A helical minibinder against a Eubacteriales response regulator

The surface covered by the binder was formed by helical residues, short stretches of strand and neighboring loops of the target, a response regulator transcription factor from Eubacteriales. The sequence used may represent a single domain of that protein. All structures and effects on binding were model predictions, and experiments might show something different.

Target sequence: MLFHPEKENPALHCSDLFLDTKKHVCQVNDTPISLTPTEFSILQILLENKGNVISGEALFHKIRKDEYYTKSSNTITVHIRRLREKLNDTLEHPKYIQTIWGVGYKIDEP

Starting binder, 69 residues: SLSRAEYIAMLKRLIRRLKRRVRTEGKSDDEIIAAMRRAASPRELRRATRIMEEGGIDDAEFRETLRAA

Structure prediction before any mutation:
């Protein structure tokens, strides 16, 4: 059964990508996708801010907002790459996650 | 697979090429980045993105590389 985004918690989607934050479920075209907690958090932030560019620093801060941290940038880039792979997304012709170099990342509606 | 330093060097070369196409005097980093993105071809934009992702280079490190280029 597909989850019901509007009734149970804020539903986040982009085309056939769906994220249920209460049940902690990610699906692409009704196929469950296994994400790490960090990957899920990144995807949630980008979907909550569709159309807006979010910097790697801002993503890291939102995920680890209770701690000063000086070595984070490589981690976000690695997580984005892994997330793209799991979503069967591509860097060159992104279906979901766009990299706006020098600025950050975003998800747009097609 | 290339090292992080090799990816930084690749990015620096691409930035230098793009910077030569724009005026940088009196501009902030944001203004230079925007001008470079307007001057870049779609292929160059994709190549910059690939270098950054494969090299683990985020936007802050991009800006450091921009200043060093």
């Amino acid at each position: 059964m597909l989850f019901h985004p509007e009734k149970e918690n804020p539903a986040l989607h982009c085309s056939d990508l769906f994220l249920d934050t209460k049940k902690h479920v990610c699906q692409v075209n009704d196929t469950p996708i296994s994400l790490t907690p960090t990957e899920f958090s990144i995807l949630q932030i980008l979907l909550e801010n569709k159309g807006n560019v979010i910097s790697g620093e801002a993503l890291f801060h939102k995920i680890r907002k209770d701690e000063y941290y000086t070595k984070s940038s490589n981690t976000i880039t690695v997580h984005i790459r892994r997330l793209r792979e799991k979503l069967n997304d591509t860097l060159e012709h992104p279906k979901y996650i766009q990299t706006i170099w020098g600025v950050g990342y975003k998800i747009d509606e097609p | 697979s290339l090292s992080r330093a090799e990816y930084i060097a690749m990015l620096k070369r691409l930035i230098r090429r793009l910077k030569r196409r724009v005026r940088t005097e009196g501009k902030s980093d944001d203004e230079i980045i925007a001008a470079m993105r307007r001057a870049a071809s779609p292929r160059e934009l994709r190549r910059a993105t690939r270098i950054m992702e494969e090299g683990g280079i985020d936007d802050a490190e991009f800006r450091e590389t921009l200043r060093a280029a």

The starting design could not be placed on the target with confidence. Each step applied a mutation to the working design, the best found up to that point, and was judged against it.

Step 1. Arg4Asn, in helix 1 of the binder, was predicted to be neutral. The mutation replaced a long, positively charged side chain with a short amide, which formed no consistent contact with the target. The starting sequence remained the working design.

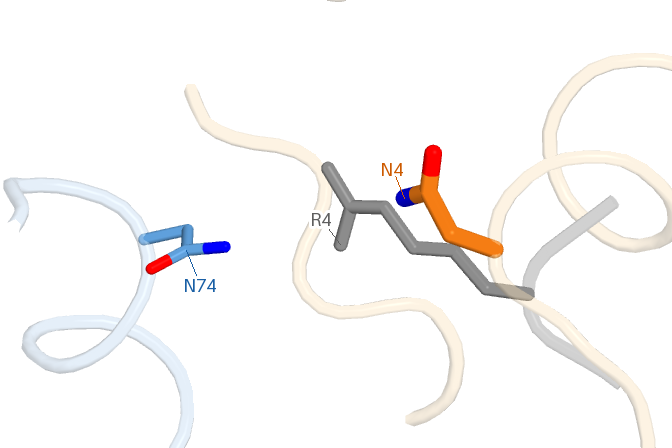
Arg4Asn is shown with target Asn74, with the old side chain in gray, the new one in orange and target residues in blue. The close-ups each come from a single predicted structure, whose polar contacts are dashed; the text goes by what most predictions agree on, which may be fewer bonds.

Step 2. Glu61Asp, in helix 4, made essentially no difference to the calculation and was not kept. The side chain retained its negative charge and lost one methylene group. The binder's placement was uncertain with either residue, so no contacts could be assigned.

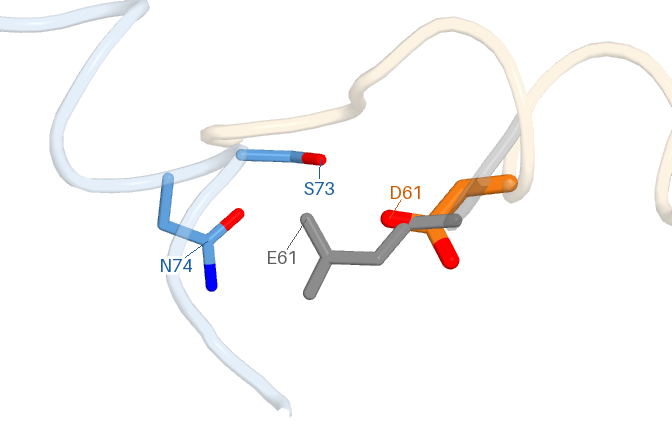
Binder mutation Glu61Asp is shown with target Ser73 and Asn74.

Step 3. Thr49Phe, in helix 3, was computed to be unfavorable and was discarded. A small side chain bearing a hydroxyl gave way to a large aromatic ring. Neither version had a reliable binding mode, which left the loss without a structural explanation.

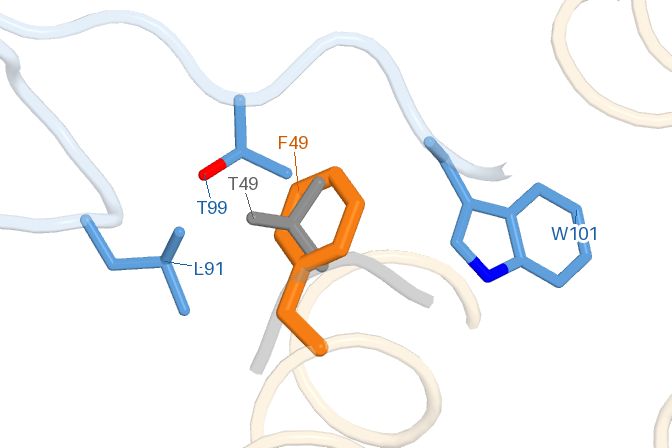
Thr49Phe appears alongside Leu91, Thr99 and Trp101 of the target.

Step 4. Ala48Tyr, in helix 3, was predicted to stabilize the complex greatly. The previously unplaced binder now had a defined position, with Tyr48 resting against Trp101 in a loop of the target. Tryptophan offers a broad, mostly nonpolar face, and contact with a second aromatic ring plausibly provided an anchor. The Tyr48 variant became the working design.

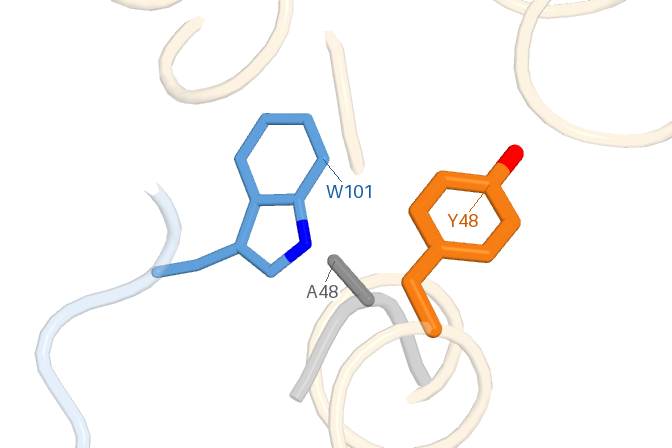
Binder mutation Ala48Tyr is shown with target Trp101.

Step 5. Glu53Asp, in helix 3, was strongly disfavored by the calculation. Glu53 had lain against Thr77 and Arg81 on a target helix, with a backbone hydrogen bond to Arg81 and a salt bridge to Arg84. With aspartate, the binder could no longer be placed reliably. The charge was unchanged, so this particular arrangement may have depended on the longer reach of glutamate. Glu53 was retained.

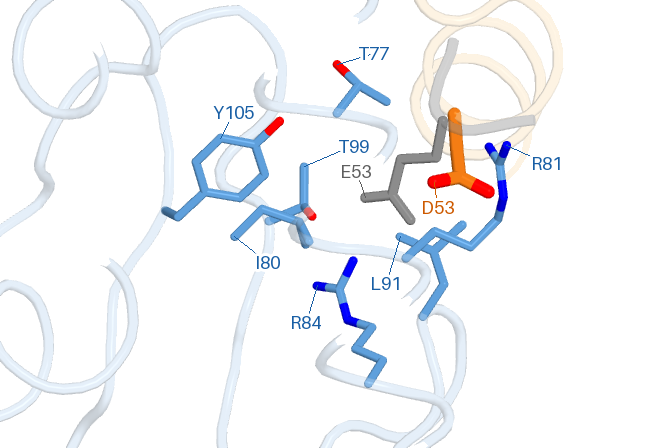
Glu53Asp is shown with target Thr77, Ile80, Arg81, Arg84, Leu91, Thr99 and Tyr105.

Step 6. Tyr48Gly, in helix 3, gave a design expected to be a much stronger binder. Gly48 only grazed target Trp101, but other binder residues engaged that loop: Thr49 formed a hydrogen bond to Trp101, Met52 settled against it, and Asp59 met Gly102. The binder gave up the contact of Ile33 with Gly102, the hydrogen bond from Arg37 to the Trp101 backbone, and a backbone hydrogen bond from its own Gly56 to target Thr75.

Removing the ring probably let the tryptophan sit more closely among the binder's helices. Small size was not the whole explanation, since the original alanine had given no defined complex; the complete absence of a side chain may have mattered. Gly48 was carried forward.

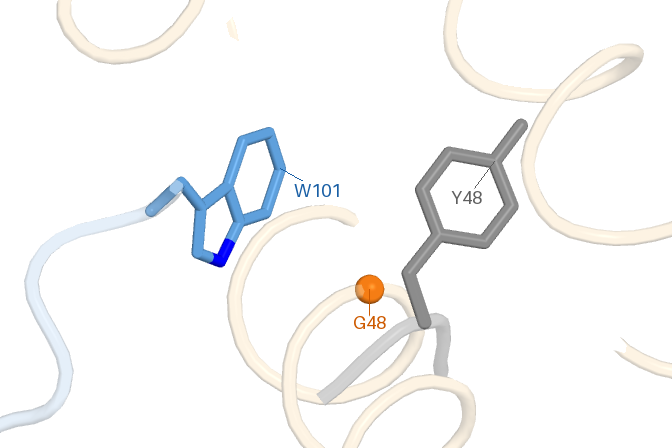
Tyr48Gly on the binder is drawn with Trp101 of the target.

Step 7. Thr49Ala, in helix 3, was predicted to be very harmful. Alanine still touched target Leu91 and Thr99, as threonine had, but lacked the hydroxyl needed for the hydrogen bond to Trp101. Nearby contacts shifted as well: binder Ile33 moved from Trp101 to Gly102, and Asp59 left Gly102. A new backbone hydrogen bond from binder Leu45 to Trp101 did not compensate, suggesting that Thr49 helped hold the tryptophan in position. Threonine stayed.

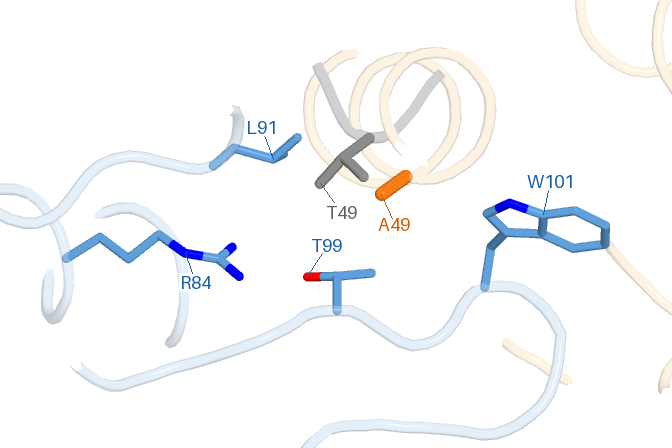
Thr49Ala is shown with target Arg84, Leu91, Thr99 and Trp101.

Step 8. Glu53Asp, now applied to the Gly48 design, was predicted to be harmless but offered no gain. Aspartate preserved the salt bridge to target Arg84 and added contacts with Arg81 and Leu91, while binder Arg46 and Thr49 lost touch with Leu91. The contrast with step 5 suggested that side-chain length mattered less once the interface around Trp101 had reorganized. The working design kept Glu53.

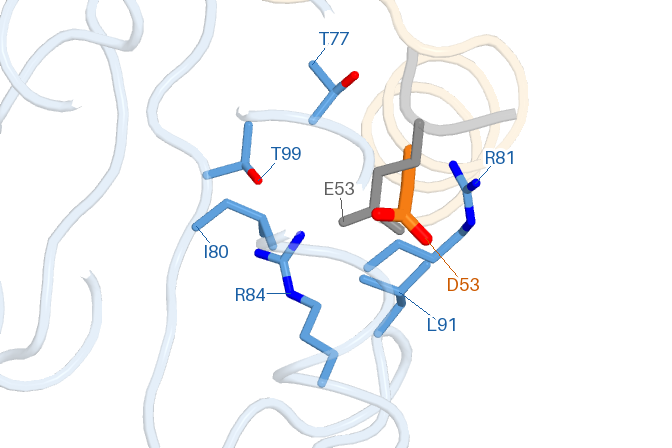
Glu53Asp is drawn with Thr77, Ile80, Arg81, Arg84, Leu91 and Thr99 of the target.

Step 9. Asp59Met, in helix 4, was predicted to destabilize the complex markedly and was rejected. Asp59 had contacted target Gly102 and Val103 and accepted a hydrogen bond from the Val103 backbone. Methionine kept only the Gly102 contact. The hydrogen bonds from binder Thr49 to Trp101 and from Arg63 to the Gly102 backbone also disappeared, although Leu11 and Leu14 of the binder now reached Trp101. Exposed backbone amides need polar partners, a role that methionine was poorly suited to fill.

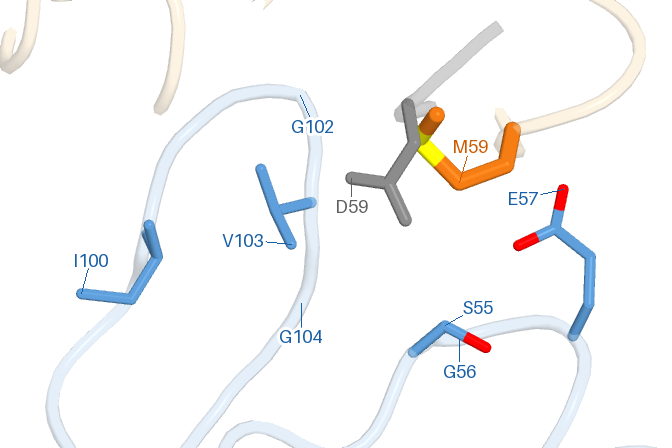
Asp59Met is shown with target Ser55, Gly56, Glu57, Ile100, Gly102, Val103 and Gly104.

Step 10. Asp59Arg, at the same helix 4 position, was computed to be highly unfavorable. Arginine formed a salt bridge with target Glu57 but abandoned Gly102 and Val103, and the hydrogen bond between binder Thr49 and Trp101 was lost again. Arginine is long, and its side chain donates hydrogen bonds rather than accepting them, so it probably could not replace aspartate against the backbone. The new charge pair did not make up the difference, and Asp59 remained.

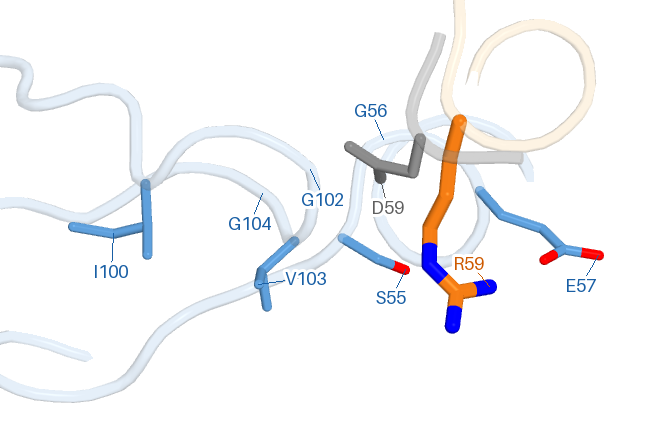
Asp59Arg appears with Ser55, Gly56, Glu57, Ile100, Gly102, Val103 and Gly104 of the target.

Step 11. Thr49Tyr, in helix 3, yielded a design expected to be a far weaker binder. Tyrosine contacted target Leu91, Thr99 and Trp101 but did not reproduce the hydrogen bond to Trp101, and binder Arg46 and Arg50 both lost contact with Leu91. Its hydroxyl lies much farther from the backbone than that of threonine. Together with the phenylalanine and alanine results, this pointed to a need for a compact hydrogen-bonding side chain. Thr49 was kept.

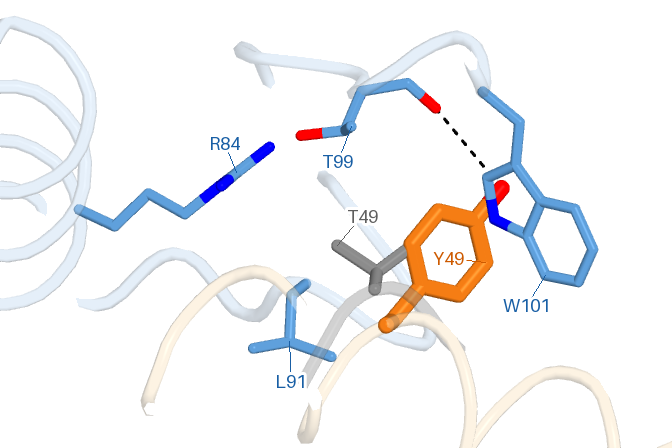
Binder mutation Thr49Tyr is shown with target Arg84, Leu91, Thr99 and Trp101.

Step 12. The calculation strongly disfavored Leu45Glu, in helix 3. Leucine had made a simple nonpolar contact with target Trp101. Glutamate still touched that residue and added hydrogen bonds to it, one involving backbone, but binder Thr49 lost its own bond to Trp101 and Ile33 shifted to Gly102. The carboxylate may have competed with Thr49 while placing a charge in largely nonpolar surroundings. The mutation was not adopted.

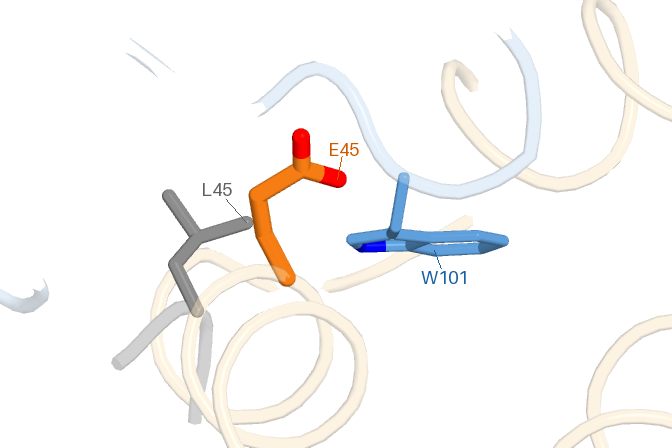
Leu45Glu on the binder is shown with target Trp101.

Step 13. Ile33Phe, in helix 2, was predicted to destabilize the complex severely. Isoleucine had contacted target Trp101, and phenylalanine reached both Trp101 and Gly102. Binder Leu14 and the backbone of Gly48 gained interactions with the tryptophan, but Arg37 lost its contact with it, Thr49 lost its hydrogen bond, and Asp59 left Gly102. The larger ring probably crowded the target loop out of its previous fit. Ile33 was retained.

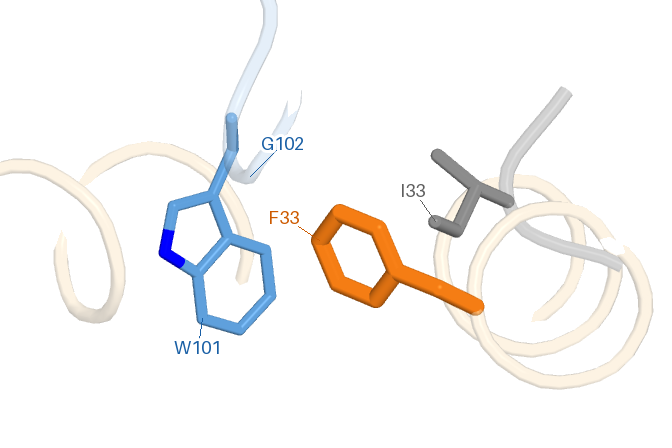
Ile33Phe is drawn with Trp101 and Gly102 of the target.

Step 14. Asp59Asn, in helix 4, was computed to be about neutral, and the working design was left unchanged. Asparagine preserved the contacts with target Gly102 and Val103 and formed hydrogen bonds to both backbones and to Tyr105, while binder Met52 lost contact with Trp101. Set beside methionine and arginine, this result suggested that the position needed a short hydrogen-bond acceptor, with negative charge being optional.

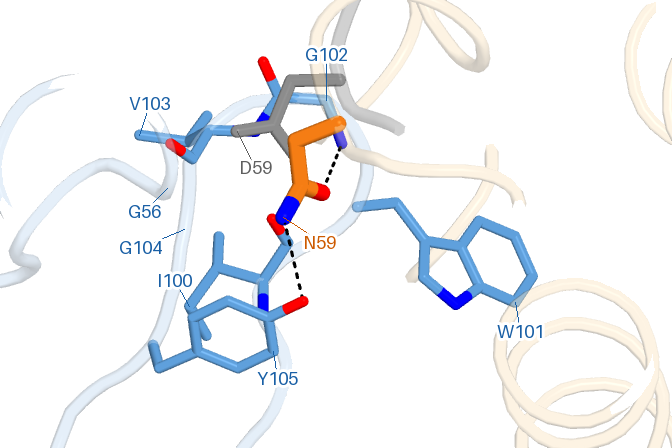
Asp59Asn is shown with target Gly56, Ile100, Trp101, Gly102, Val103, Gly104 and Tyr105.

Step 15. Leu18Phe, in helix 1, was predicted to be helpful. Both residues contacted target Trp101, and the broader aromatic side chain may have covered it more fully without disturbing its other partners. Binder Asp59 also gained contacts with Ser55 and Gly104, but these had appeared in steps 8 and 11 without a net benefit and were unlikely to explain the gain alone. Phe18 entered the working design.

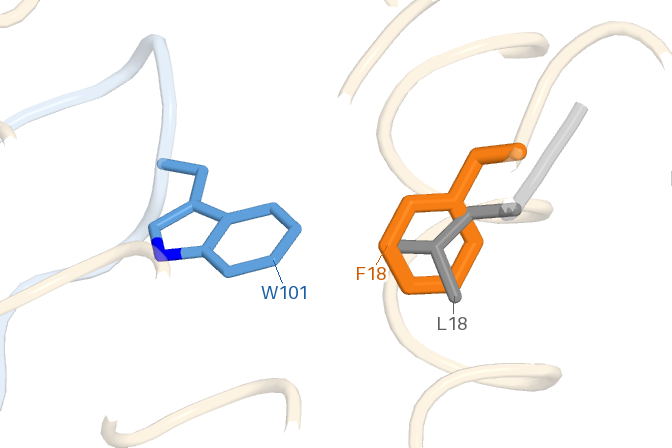
Binder mutation Leu18Phe is shown with target Trp101.

Step 16. Gly48Tyr, in helix 3, was predicted to be harmful. Tyrosine packed directly against target Trp101, which glycine had scarcely reached, but binder Phe18 lost its contact with the tryptophan. Binder Arg37 gained a contact with Val103 while losing Ile100 and its hydrogen bond to the Thr99 backbone. In agreement with step 6, the ring appeared to obstruct a better arrangement of the surrounding residues. Gly48 stayed.

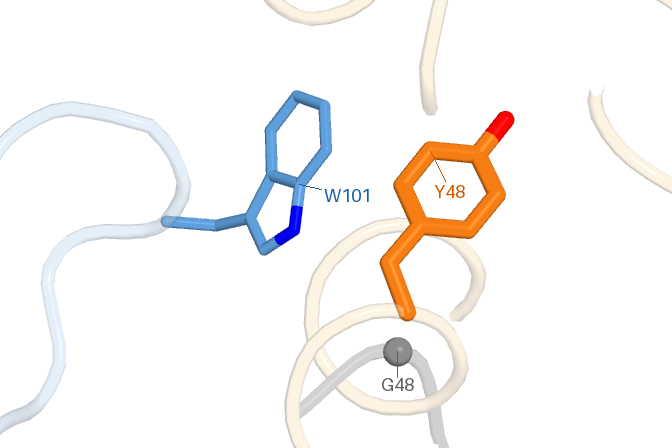
Gly48Tyr is drawn with Trp101 of the target.

The best design was that of step 15, which differed from the start by Leu18Phe + Ala48Gly. It had a confidently modelled interface and was expected to be a much stronger binder than the starting sequence.

Final binder: SLSRAEYIAMLKRLIRRFKRRVRTEGKSDDEIIAAMRRAASPRELRRGTRIMEEGGIDDAEFRETLRAA

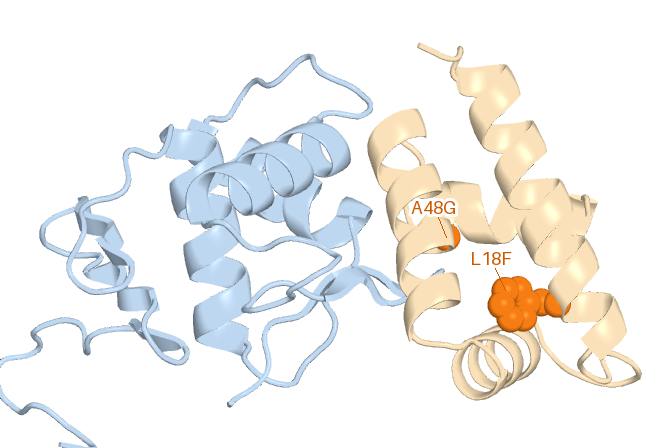
The whole final complex is shown with the target in pale blue, the binder in pale orange and the side chains that differ from the start as orange spheres.

Overall, the predictions favored a binder that enclosed target Trp101 with nonpolar side chains from all its helices: Phe18, Ile33, Met36, Leu45, Met52 and Phe62. Glycine at binder position 48 appeared to leave room, and Thr49 supplied a hydrogen bond whose loss repeatedly accompanied large predicted setbacks. Binder Arg37 lay along Ile100 and Trp101 and bonded to the Thr99 backbone.

On one flank, the calculations favored a short polar residue, aspartate or asparagine, at binder position 59. In the final model, Asp59 lay against target Ser55 and Gly102 through Gly104 and bonded to the backbone of target Gly56, while binder Arg63 bonded to that of Gly102. On the other flank, charges were complementary: binder Glu53 paired with Arg84, binder Arg50 paired with Glu92, and Arg46, Thr49 and Arg50 covered target Leu91.

The predictions disfavored aromatic rings at binder positions 33 and 49, tyrosine in place of Gly48, removal of the Thr49 hydroxyl, a carboxylate at 45, and long side chains at 59. A new contact at the mutated residue was generally of little predicted value when it disturbed the fit around Trp101.